# A nanobody against a Polyangiaceae antitoxin domain: a study in side-chain recognition

The most distinctive feature of this site is an arginine on a target helix, flanked by small and greasy residues and followed two places later by a second arginine. The target was the Antitoxin VbhA domain-containing protein from Polyangiaceae. The binder was a nanobody, a single antibody domain that grips mainly through three loops, CDR1, CDR2 and CDR3.

Target sequence: MRSKTETVAGLRRMLNEMLAARERGESAPRLSRTQGYMDGYMRALLDSGQVTRQELLEIVAVERARVSGPATAEIHPASLSA

Starting nanobody sequence: QVQLQESGGGLVQAGGSLRLSCAASGNIESGSLMGWYRQAPGKEREFVAGIVRSGEAVYADSVKGRFTISRDNAKNTVYLQMNSLKPEDTAVYYCAVQEEFLFRVFEERNYWGQGTQVTVSS

The two are predicted to dock like this:
Amino acid sequence: MRSKTETVAGLRRMLNEMLAARERGESAPRLSRTQGYMDGYMRALLDSGQVTRQELLEIVAVERARVSGPATAEIHPASLSA
Amino acid sequence: QVQLQESGGGLVQAGGSLRLSCAASGNIESGSLMGWYRQAPGKEREFVAGIVRSGEAVYADSVKGRFTISRDNAKNTVYLQMNSLKPEDTAVYYCAVQEEFLFRVFEERNYWGQGTQVTVSS
């Protein structure tokens, strides 16, 4: 049985990889498939009671921030053009 | 709808310190990350630091050990303590709130402040 710590570490790793792929310009079809997989995985963790909704939201937010790292990462919309 | 008010920017000598504040008004989702980005002239906007309501913080490598982010959840305010400032830290600093959606993680929503200038002289 995997501990909560191991489960969360695995989730963080998967999120980091998925979000980094978006920053590298991964194709929309591949990102859509990856998002579907991640959504299903997070839903399973919630339904099994392994993590709370608040924990998941914060894990996603932290991992998004980690991949927003230096110079080349941020290509999000209007807020960048200010 | 979220509105952000930054304060605390200014001119400081290298090696000095500044403390930035950002107060958010409006509804902030409990899972939101509050943080700071910066943009120097001629460069892309870059992440500096962010913190979630539970207190977990993330820092860019370039500021680790020098900057400390903290959050007052009761006031919906985030603070960035900037120590050992270098001329390379000169930039407009933008407060940001990153709103997450549990499913559809590529559909995050971001709110931005108007920015506050930080200038570090030699």

Structures and binding effects alike were computed, not measured in the laboratory. Residues were numbered sequentially along each chain, not by an antibody scheme. The distinctive arginine was the target's Arg64. In the starting model, the nanobody's Glu100 and Glu108 paired with it, while Phe103 and Phe106 lay against a greasier patch around the target's Met18, Leu31 and Met42. Each candidate below was compared with the template, the best design up to that point.

**Candidate 1.** The changes were Ser30→Ile in CDR1 and Phe106→Leu in CDR3. Ser30 hydrogen-bonded the target's Gln54 through both backbone and side chain. Phe106 lay against the target's Met18, Leu19, Arg22, Leu31 and Gln35. The predicted effect was positive, and this candidate became the template. Ile30 kept only packing against Gln54, and Leu106 still covered Met18, Leu31 and Gln35. With contacts given up at both positions, the model did not show where the gain came from.

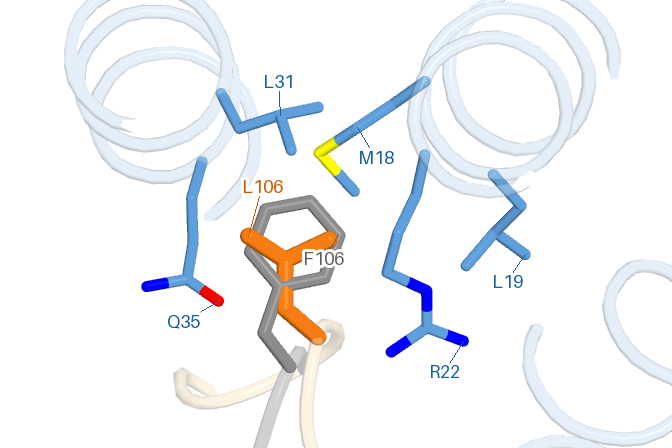
Phe106→Leu, with the old side chain in gray, the new one in orange and the target's Met18, Leu19, Arg22, Leu31 and Gln35 in blue. Dashes in these pictures mark polar contacts in a single prediction; only those that persist from model to model count as bonds in the text.

**Candidate 2.** Three changes were made: Val52→Thr and Ser54→Leu in CDR2, and Leu102→His in CDR3. Val52 packed against the target's Glu58 and Val62, Ser54 hydrogen-bonded Glu58, and Leu102 rested on Arg53, Leu56 and Leu57. Predicted binding was far weaker, so the template stayed. No reliable bound arrangement emerged, leaving no new contacts to read. Polar histidine was probably a poor match for the two target leucines, though the three changes could not be separated.

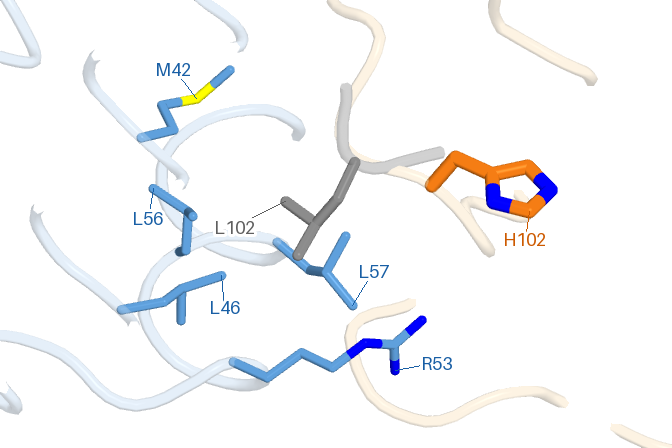
Leu102→His beside the target's Met42, Leu46, Arg53, Leu56 and Leu57.

**Candidate 3.** Val52→Pro in CDR2 was joined by Leu102→Met and Asn110→Leu in CDR3. Val52 and Leu102 had the contacts just described, while Asn110 only brushed the target's residues 73 to 76. This combination is predicted to be very harmful, and the template was kept. Again the model found no dependable pose. Proline's rigid backbone may have disturbed CDR2, but that remained a guess among three changes.

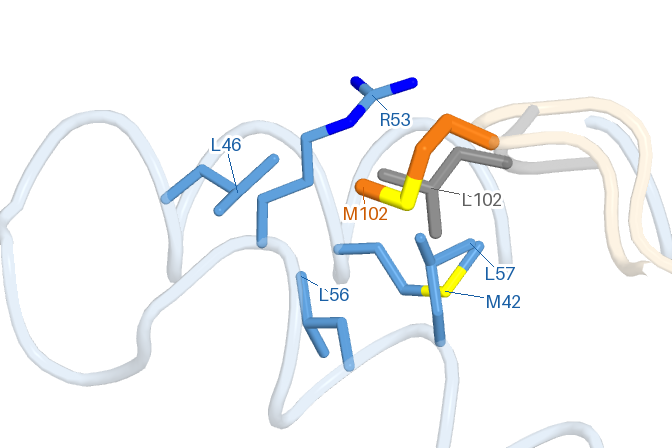
Leu102→Met beside the target's Met42, Leu46, Arg53, Leu56 and Leu57.

**Candidate 4.** Glu29→Gln in CDR1 came with Arg104→Asn and Glu107→Lys in CDR3. Glu29 had no steady partner on the target, Arg104 sat loosely near Gln35 and Asp39, and Glu107 was only marginally near Arg64. Predicted binding was stronger, and the candidate became the new template. Gln29 now lay against the target's Leu57, Asn104 hydrogen-bonded Gln35, and the backbone of Lys107 hydrogen-bonded Arg64. The likely benefit at position 104 was a polar side chain matched to a polar partner.

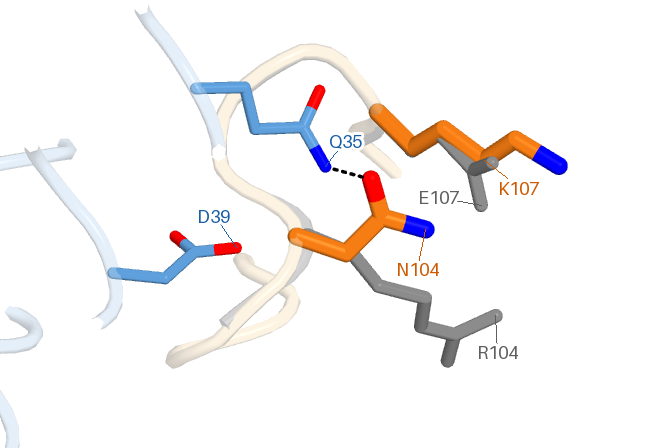
Arg104→Asn and Glu107→Lys, with the target's Gln35 and Asp39.

**Candidate 5.** Val52→Ile and Ser54→Asp in CDR2 were combined with Asn110→Lys in CDR3. Val52 packed on the target's Glu58 and Val62, Ser54 hydrogen-bonded Glu58, and Asn110 touched nothing steadily. The predicted effect was negative, and the template did not change. Ile52 kept both of valine's contacts and Lys110 gained none, but Asp54 now faced Glu58. Two negative charges close together probably repelled each other.

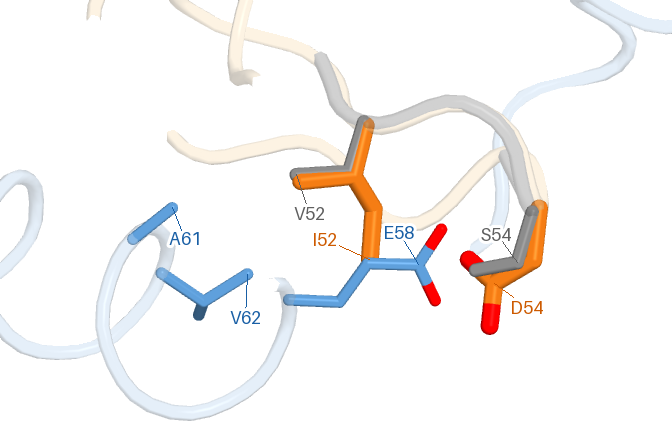
Val52→Ile and Ser54→Asp near the target's Glu58, Ala61 and Val62, with the old binder laid onto the new pose.

**Candidate 6.** The changes were Leu33→Ile in CDR1, Ser54→Leu in CDR2 and Phe103→Tyr in CDR3. Leu33 packed on the target's Ala61, Ser54 hydrogen-bonded Glu58 through backbone and side chain, and Phe103 covered Asp39, Met42, Arg43 and Leu46. Predicted binding was weaker, so the template was retained. Ile33 still met Ala61. Leu54 kept the backbone bond but not the side-chain one, and Tyr103 no longer packed on Met42. Leucine's inability to hydrogen-bond Glu58 through its side chain was a plausible cost.

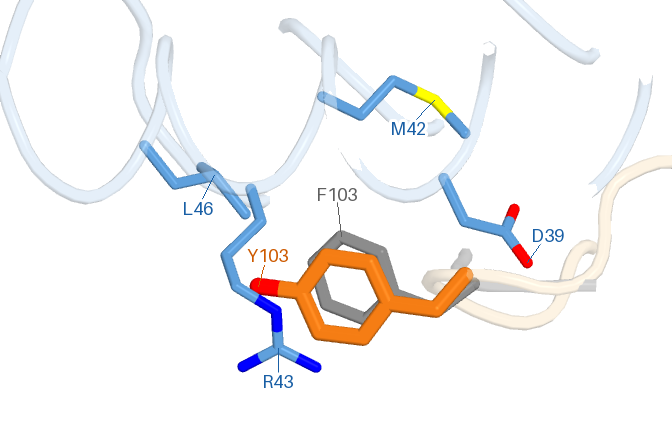
Phe103→Tyr against the target's Asp39, Met42, Arg43 and Leu46.

**Candidate 7.** Ser32→Ala in CDR1 was paired with Phe101→Ile and Glu108→His in CDR3. Neither Ser32 nor Phe101 had a steady target contact, whereas Glu108 formed salt bridges with Arg22 and Arg64. The predicted effect was positive, and this candidate replaced the template. Ala32 remained without a partner, Ile101 came loosely near the target's Leu80, and His108 hydrogen-bonded and packed on Arg64. The contacts did not account for the gain, since two salt bridges had been given up.

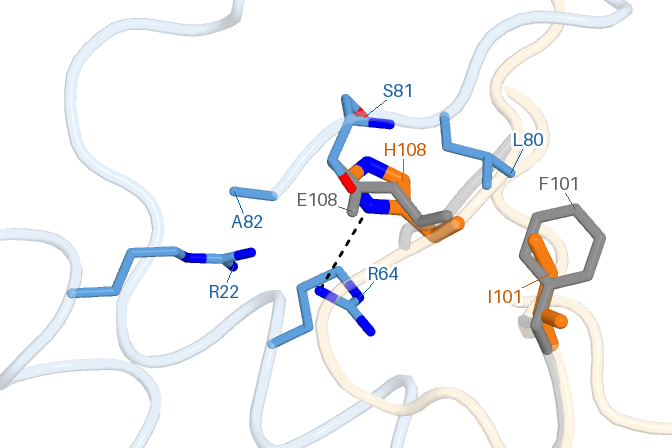
Phe101→Ile and Glu108→His, with the target's Arg22, Arg64, Leu80, Ser81 and Ala82.

**Candidate 8.** Arg53→Trp in CDR2 was made with Gln98→Arg and His108→Ser in CDR3. The backbone of Arg53 hydrogen-bonded the target's Glu58. The side chain of Gln98 hydrogen-bonded the backbone of Ala61 and packed on Arg64, which His108 also contacted. These changes are together predicted to be harmful, and the template stood. Trp53 kept its backbone bond and Ser108 kept only packing, but Arg98 now pressed against Arg64. Repulsion between like charges was the likeliest penalty.

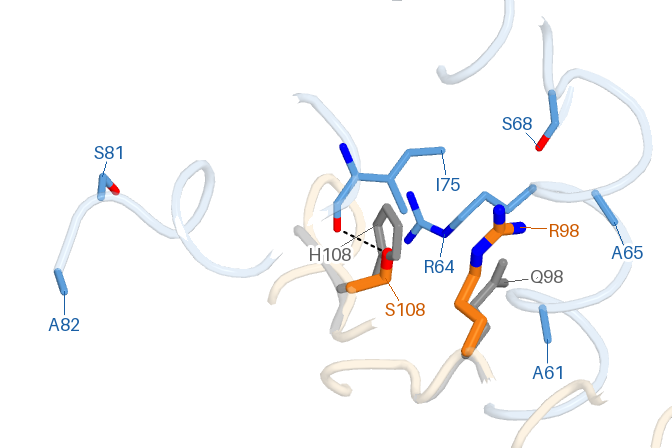
Gln98→Arg and His108→Ser, with the target's Ala61, Arg64, Ala65, Ser68, Ile75, Ser81 and Ala82.

**Candidate 9.** All three changes fell in CDR3: Glu100→Trp, Phe103→Met and Leu106→Val. Glu100 formed a salt bridge with the target's Arg64 and packed on Val60 and Ala61. Phe103 covered Asp39, Met42 and Arg43, and Leu106 covered Met18, Arg22, Leu31 and Gln35. Predicted binding was much weaker, and the template was unchanged. Trp100 still packed on Arg64 but could not pair with its charge, a probable loss. Met103 dropped Asp39, and the shorter Val106 dropped Leu31.

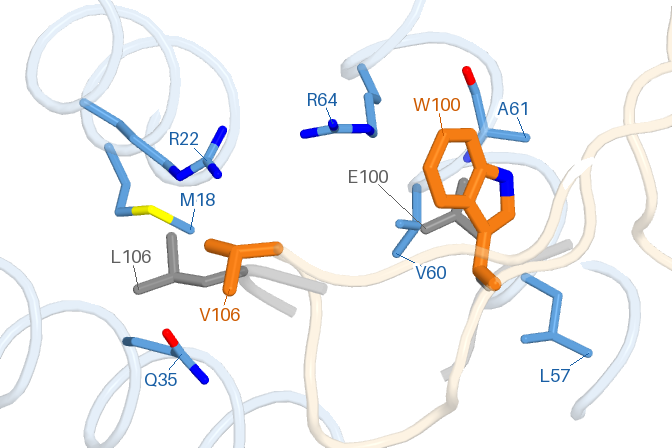
Glu100→Trp and Leu106→Val, with the target's Met18, Arg22, Gln35, Leu57, Val60, Ala61 and Arg64.

**Candidate 10.** CDR3 received Ile101→Thr, His108→Ser and Asn110→Thr. Ile101 lightly touched the target's Leu80, His108 hydrogen-bonded and packed on Arg64, and Asn110 grazed Ile75. The predicted effect was negative; the template remained in place. Thr101 lost its light contact, Ser108 kept both of histidine's, and Thr110 moved to faint contact with Glu74 and His76. Such small differences did not explain the result.

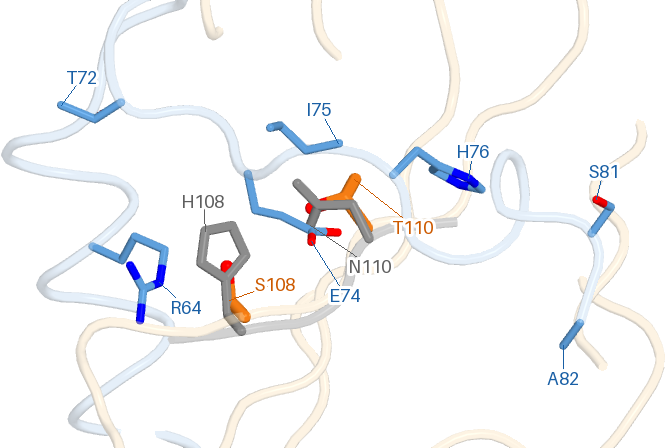
His108→Ser and Asn110→Thr, with the target's Arg64, Thr72, Glu74, Ile75, His76, Ser81 and Ala82.

**Candidate 11.** Leu33→Asn in CDR1 accompanied Asn104→Gly and Leu106→Pro in CDR3. Leu33 packed on the target's Ala61 and Val62, Asn104 hydrogen-bonded Gln35, and Leu106 filled the patch around Met18 and Leu31. This set is predicted to be severely harmful, and the template was kept. No trustworthy pose was found. Asparagine's polarity probably suited Ala61 and Val62 poorly, but the other two changes might have mattered as much.

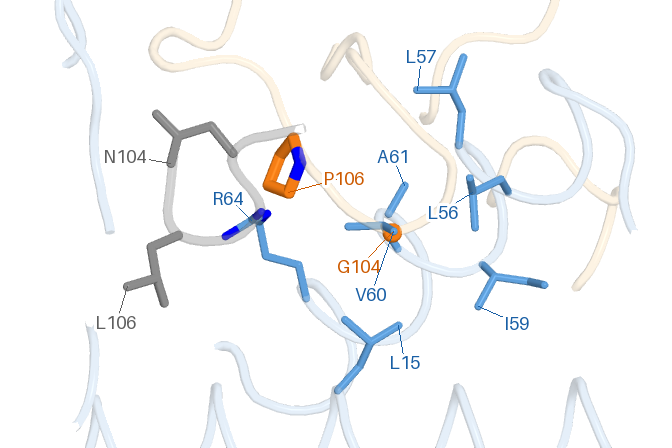
Asn104→Gly and Leu106→Pro, laid onto the earlier design's pose, with the target's Leu15, Leu56, Leu57, Ile59, Val60, Ala61 and Arg64.

**Candidate 12.** Two changes were tried, Val52→Lys in CDR2 and Leu106→Ile in CDR3. Val52 packed on the target's Glu58 and Val62, and Leu106 on Met18, Arg22, Leu31 and Gln35. Predicted binding fell sharply, and the template held. The model gave no settled interface. Isoleucine is as greasy as leucine and similar in size, so the long, charged Lys52 beside Val62 was the more obvious suspect, though not a proven one.

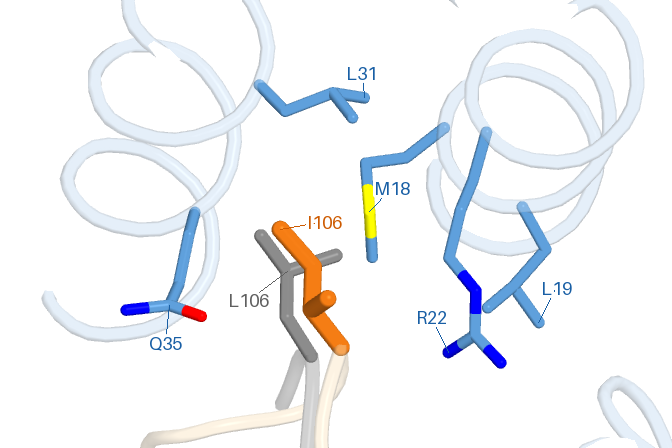
Leu106→Ile, with the target's Met18, Leu19, Arg22, Leu31 and Gln35.

**Candidate 13.** Glu56→Val in CDR2 was made with His108→Tyr in CDR3. Glu56 formed salt bridges with the target's Arg12 and Arg66 and packed on Val62; His108 hydrogen-bonded and packed on Arg64. The predicted effect was negative, so the template was not replaced. Val56 kept only Val62, while Tyr108 packed on Arg64 and His76. The missing negative charge between two arginines was a likely cause.

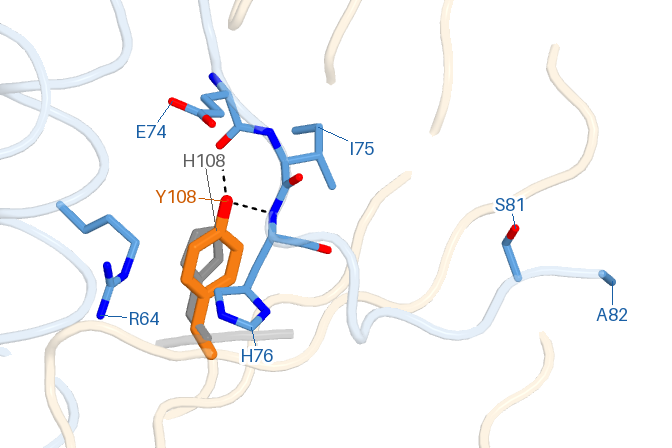
His108→Tyr, with the target's Arg64, Glu74, Ile75, His76, Ser81 and Ala82.

**Candidate 14.** CDR1 carried Gly31→Ser and Leu33→Ile, and CDR3 carried Ile101→Val. Gly31 lay loosely near the target's Gln54, Leu57, Glu58 and Ala61, Leu33 packed on Ala61 and Val62, and Ile101 skimmed Leu80. Predicted binding was far weaker, and the template stayed as it was. Ser31 packed on Leu57, Ile33 kept Ala61 but not Val62, and Val101 shifted to faint contact with Leu57. These modest differences did not explain so large a drop.

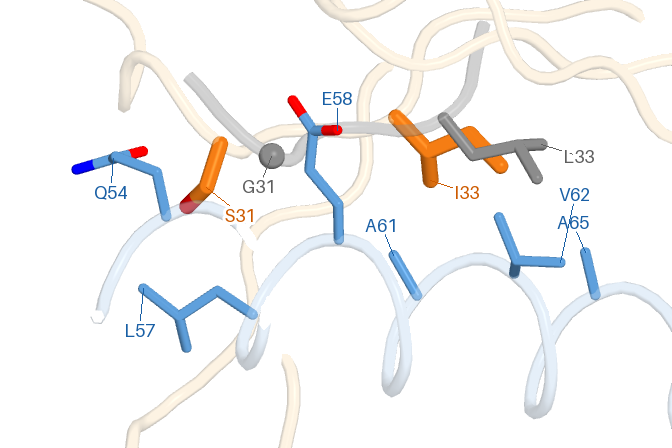
Gly31→Ser and Leu33→Ile, with the target's Gln54, Leu57, Glu58, Ala61, Val62 and Ala65.

**Candidate 15.** Three neighboring CDR3 positions changed: Leu102→Phe, Phe103→Leu and Val105→Ala. Leu102 packed on the target's Leu56 and Leu57, Phe103 on Asp39, Met42 and Arg43, and Val105 on Met18, Met42 and Val60. The combination is predicted to be harmful, and the template was retained. Phe102 moved to Leu46 and Arg53, Leu103 lost Asp39, and Ala105 kept only a backbone hydrogen bond to Arg64. Alanine was probably too small to fill valine's place.

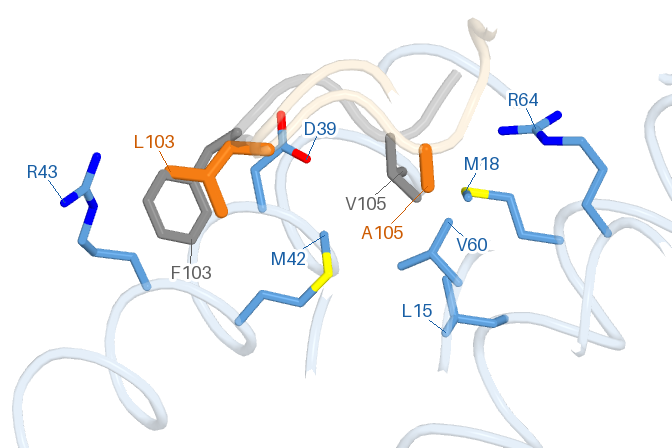
Phe103→Leu and Val105→Ala, with the target's Leu15, Met18, Asp39, Met42, Arg43, Val60 and Arg64.

**Candidate 16.** CDR3 took Phe103→Asn, Val105→Tyr and Leu106→Thr. In the template, these side chains covered the target's greasy patch, with Phe103 on Met42, Val105 on Met18, Met42 and Val60, and Leu106 on Met18 and Leu31. Predicted binding was weaker, and the template went forward unchanged. Asn103 barely reached Asp39, and Thr106 packed only on Arg22, although Tyr105 still met Met18 and Met42. Polar side chains at 103 and 106 probably covered the patch poorly.

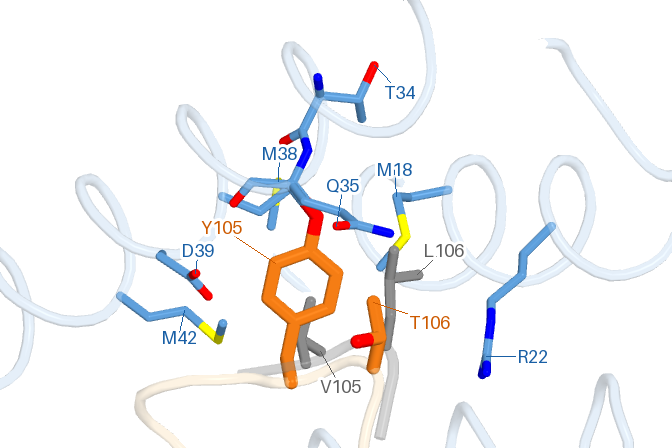
Val105→Tyr and Leu106→Thr, with the target's Met18, Arg22, Thr34, Gln35, Met38, Asp39 and Met42.

**Candidate 17.** Val52→Pro in CDR2 was combined with Leu106→Asn and His108→Arg in CDR3. Val52 packed on the target's Glu58 and Val62, Leu106 on Met18, Arg22, Leu31 and Gln35, and His108 on Arg64, which it also hydrogen-bonded. The predicted effect was strongly negative, and the template was not displaced. Pro52 kept both contacts. Asn106 hydrogen-bonded Arg22 and Gln35 but lost its packing, and Arg108 crowded Arg64 with a like charge, a probable source of strain.

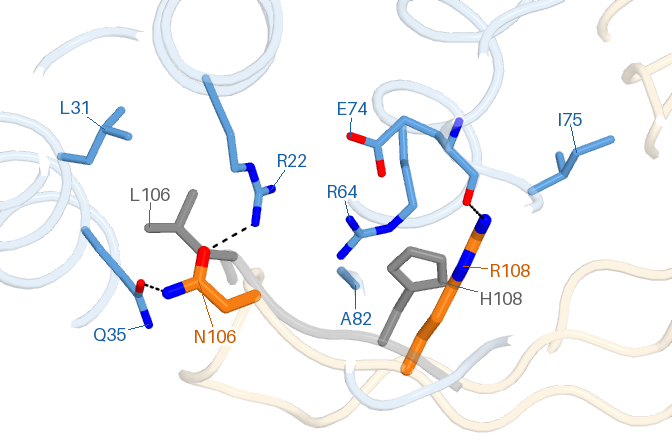
Leu106→Asn and His108→Arg, with the target's Arg22, Leu31, Gln35, Arg64, Glu74, Ile75 and Ala82.

The best design overall was candidate 7, which combined the changes of candidates 1, 4 and 7. Its predicted binding was far stronger than that of the starting nanobody.

Final nanobody sequence: QVQLQESGGGLVQAGGSLRLSCAASGNIQIGALMGWYRQAPGKEREFVAGIVRSGEAVYADSVKGRFTISRDNAKNTVYLQMNSLKPEDTAVYYCAVQEEILFNVLKHRNYWGQGTQVTVSS

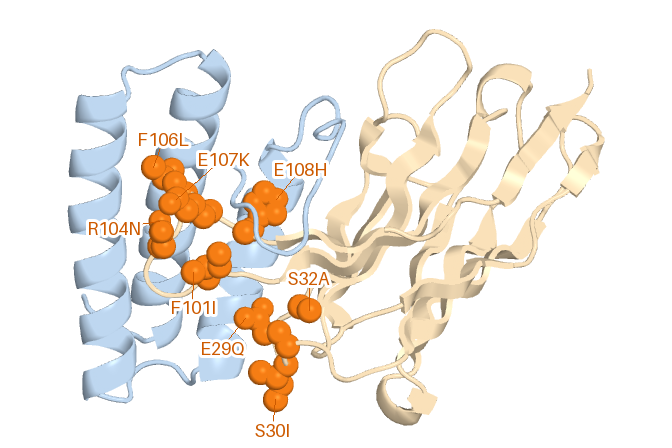
The whole final complex, with the target in pale blue, the nanobody in pale orange and the side chains that differ from the start as orange spheres.

## What this target wants from a binder

The predictions favor a greasy CDR3 core. Leu102 met the target's Leu56 and Leu57, Phe103 met Met42, Val105 met Met18 and Val60, and Leu106 met Met18 and Leu31. Every replacement tried in the final design's residues at these positions came in a losing combination, even greasy ones, so shape may matter as well as greasiness. In CDR1, Leu33 suited Ala61 and Val62; in CDR2, a small, greasy Val52 suited Val62.

Around this core, the predictions favor matched charge and polarity: Glu56 for the target's Arg12 and Arg66, Glu100 for Arg64, Ser54 for Glu58, Gln98 for the backbone of Ala61 and Asn104 for Gln35. At position 108, histidine was favored in company over glutamate, while serine, tyrosine and arginine all appeared in losing sets.

What to avoid, on these predictions, is positive charge pressed against Arg64, negative charge at position 54 facing Glu58, and polar side chains over the greasy patch. Because every candidate carried at least two changes, these lessons describe combinations, and no single change was proven responsible.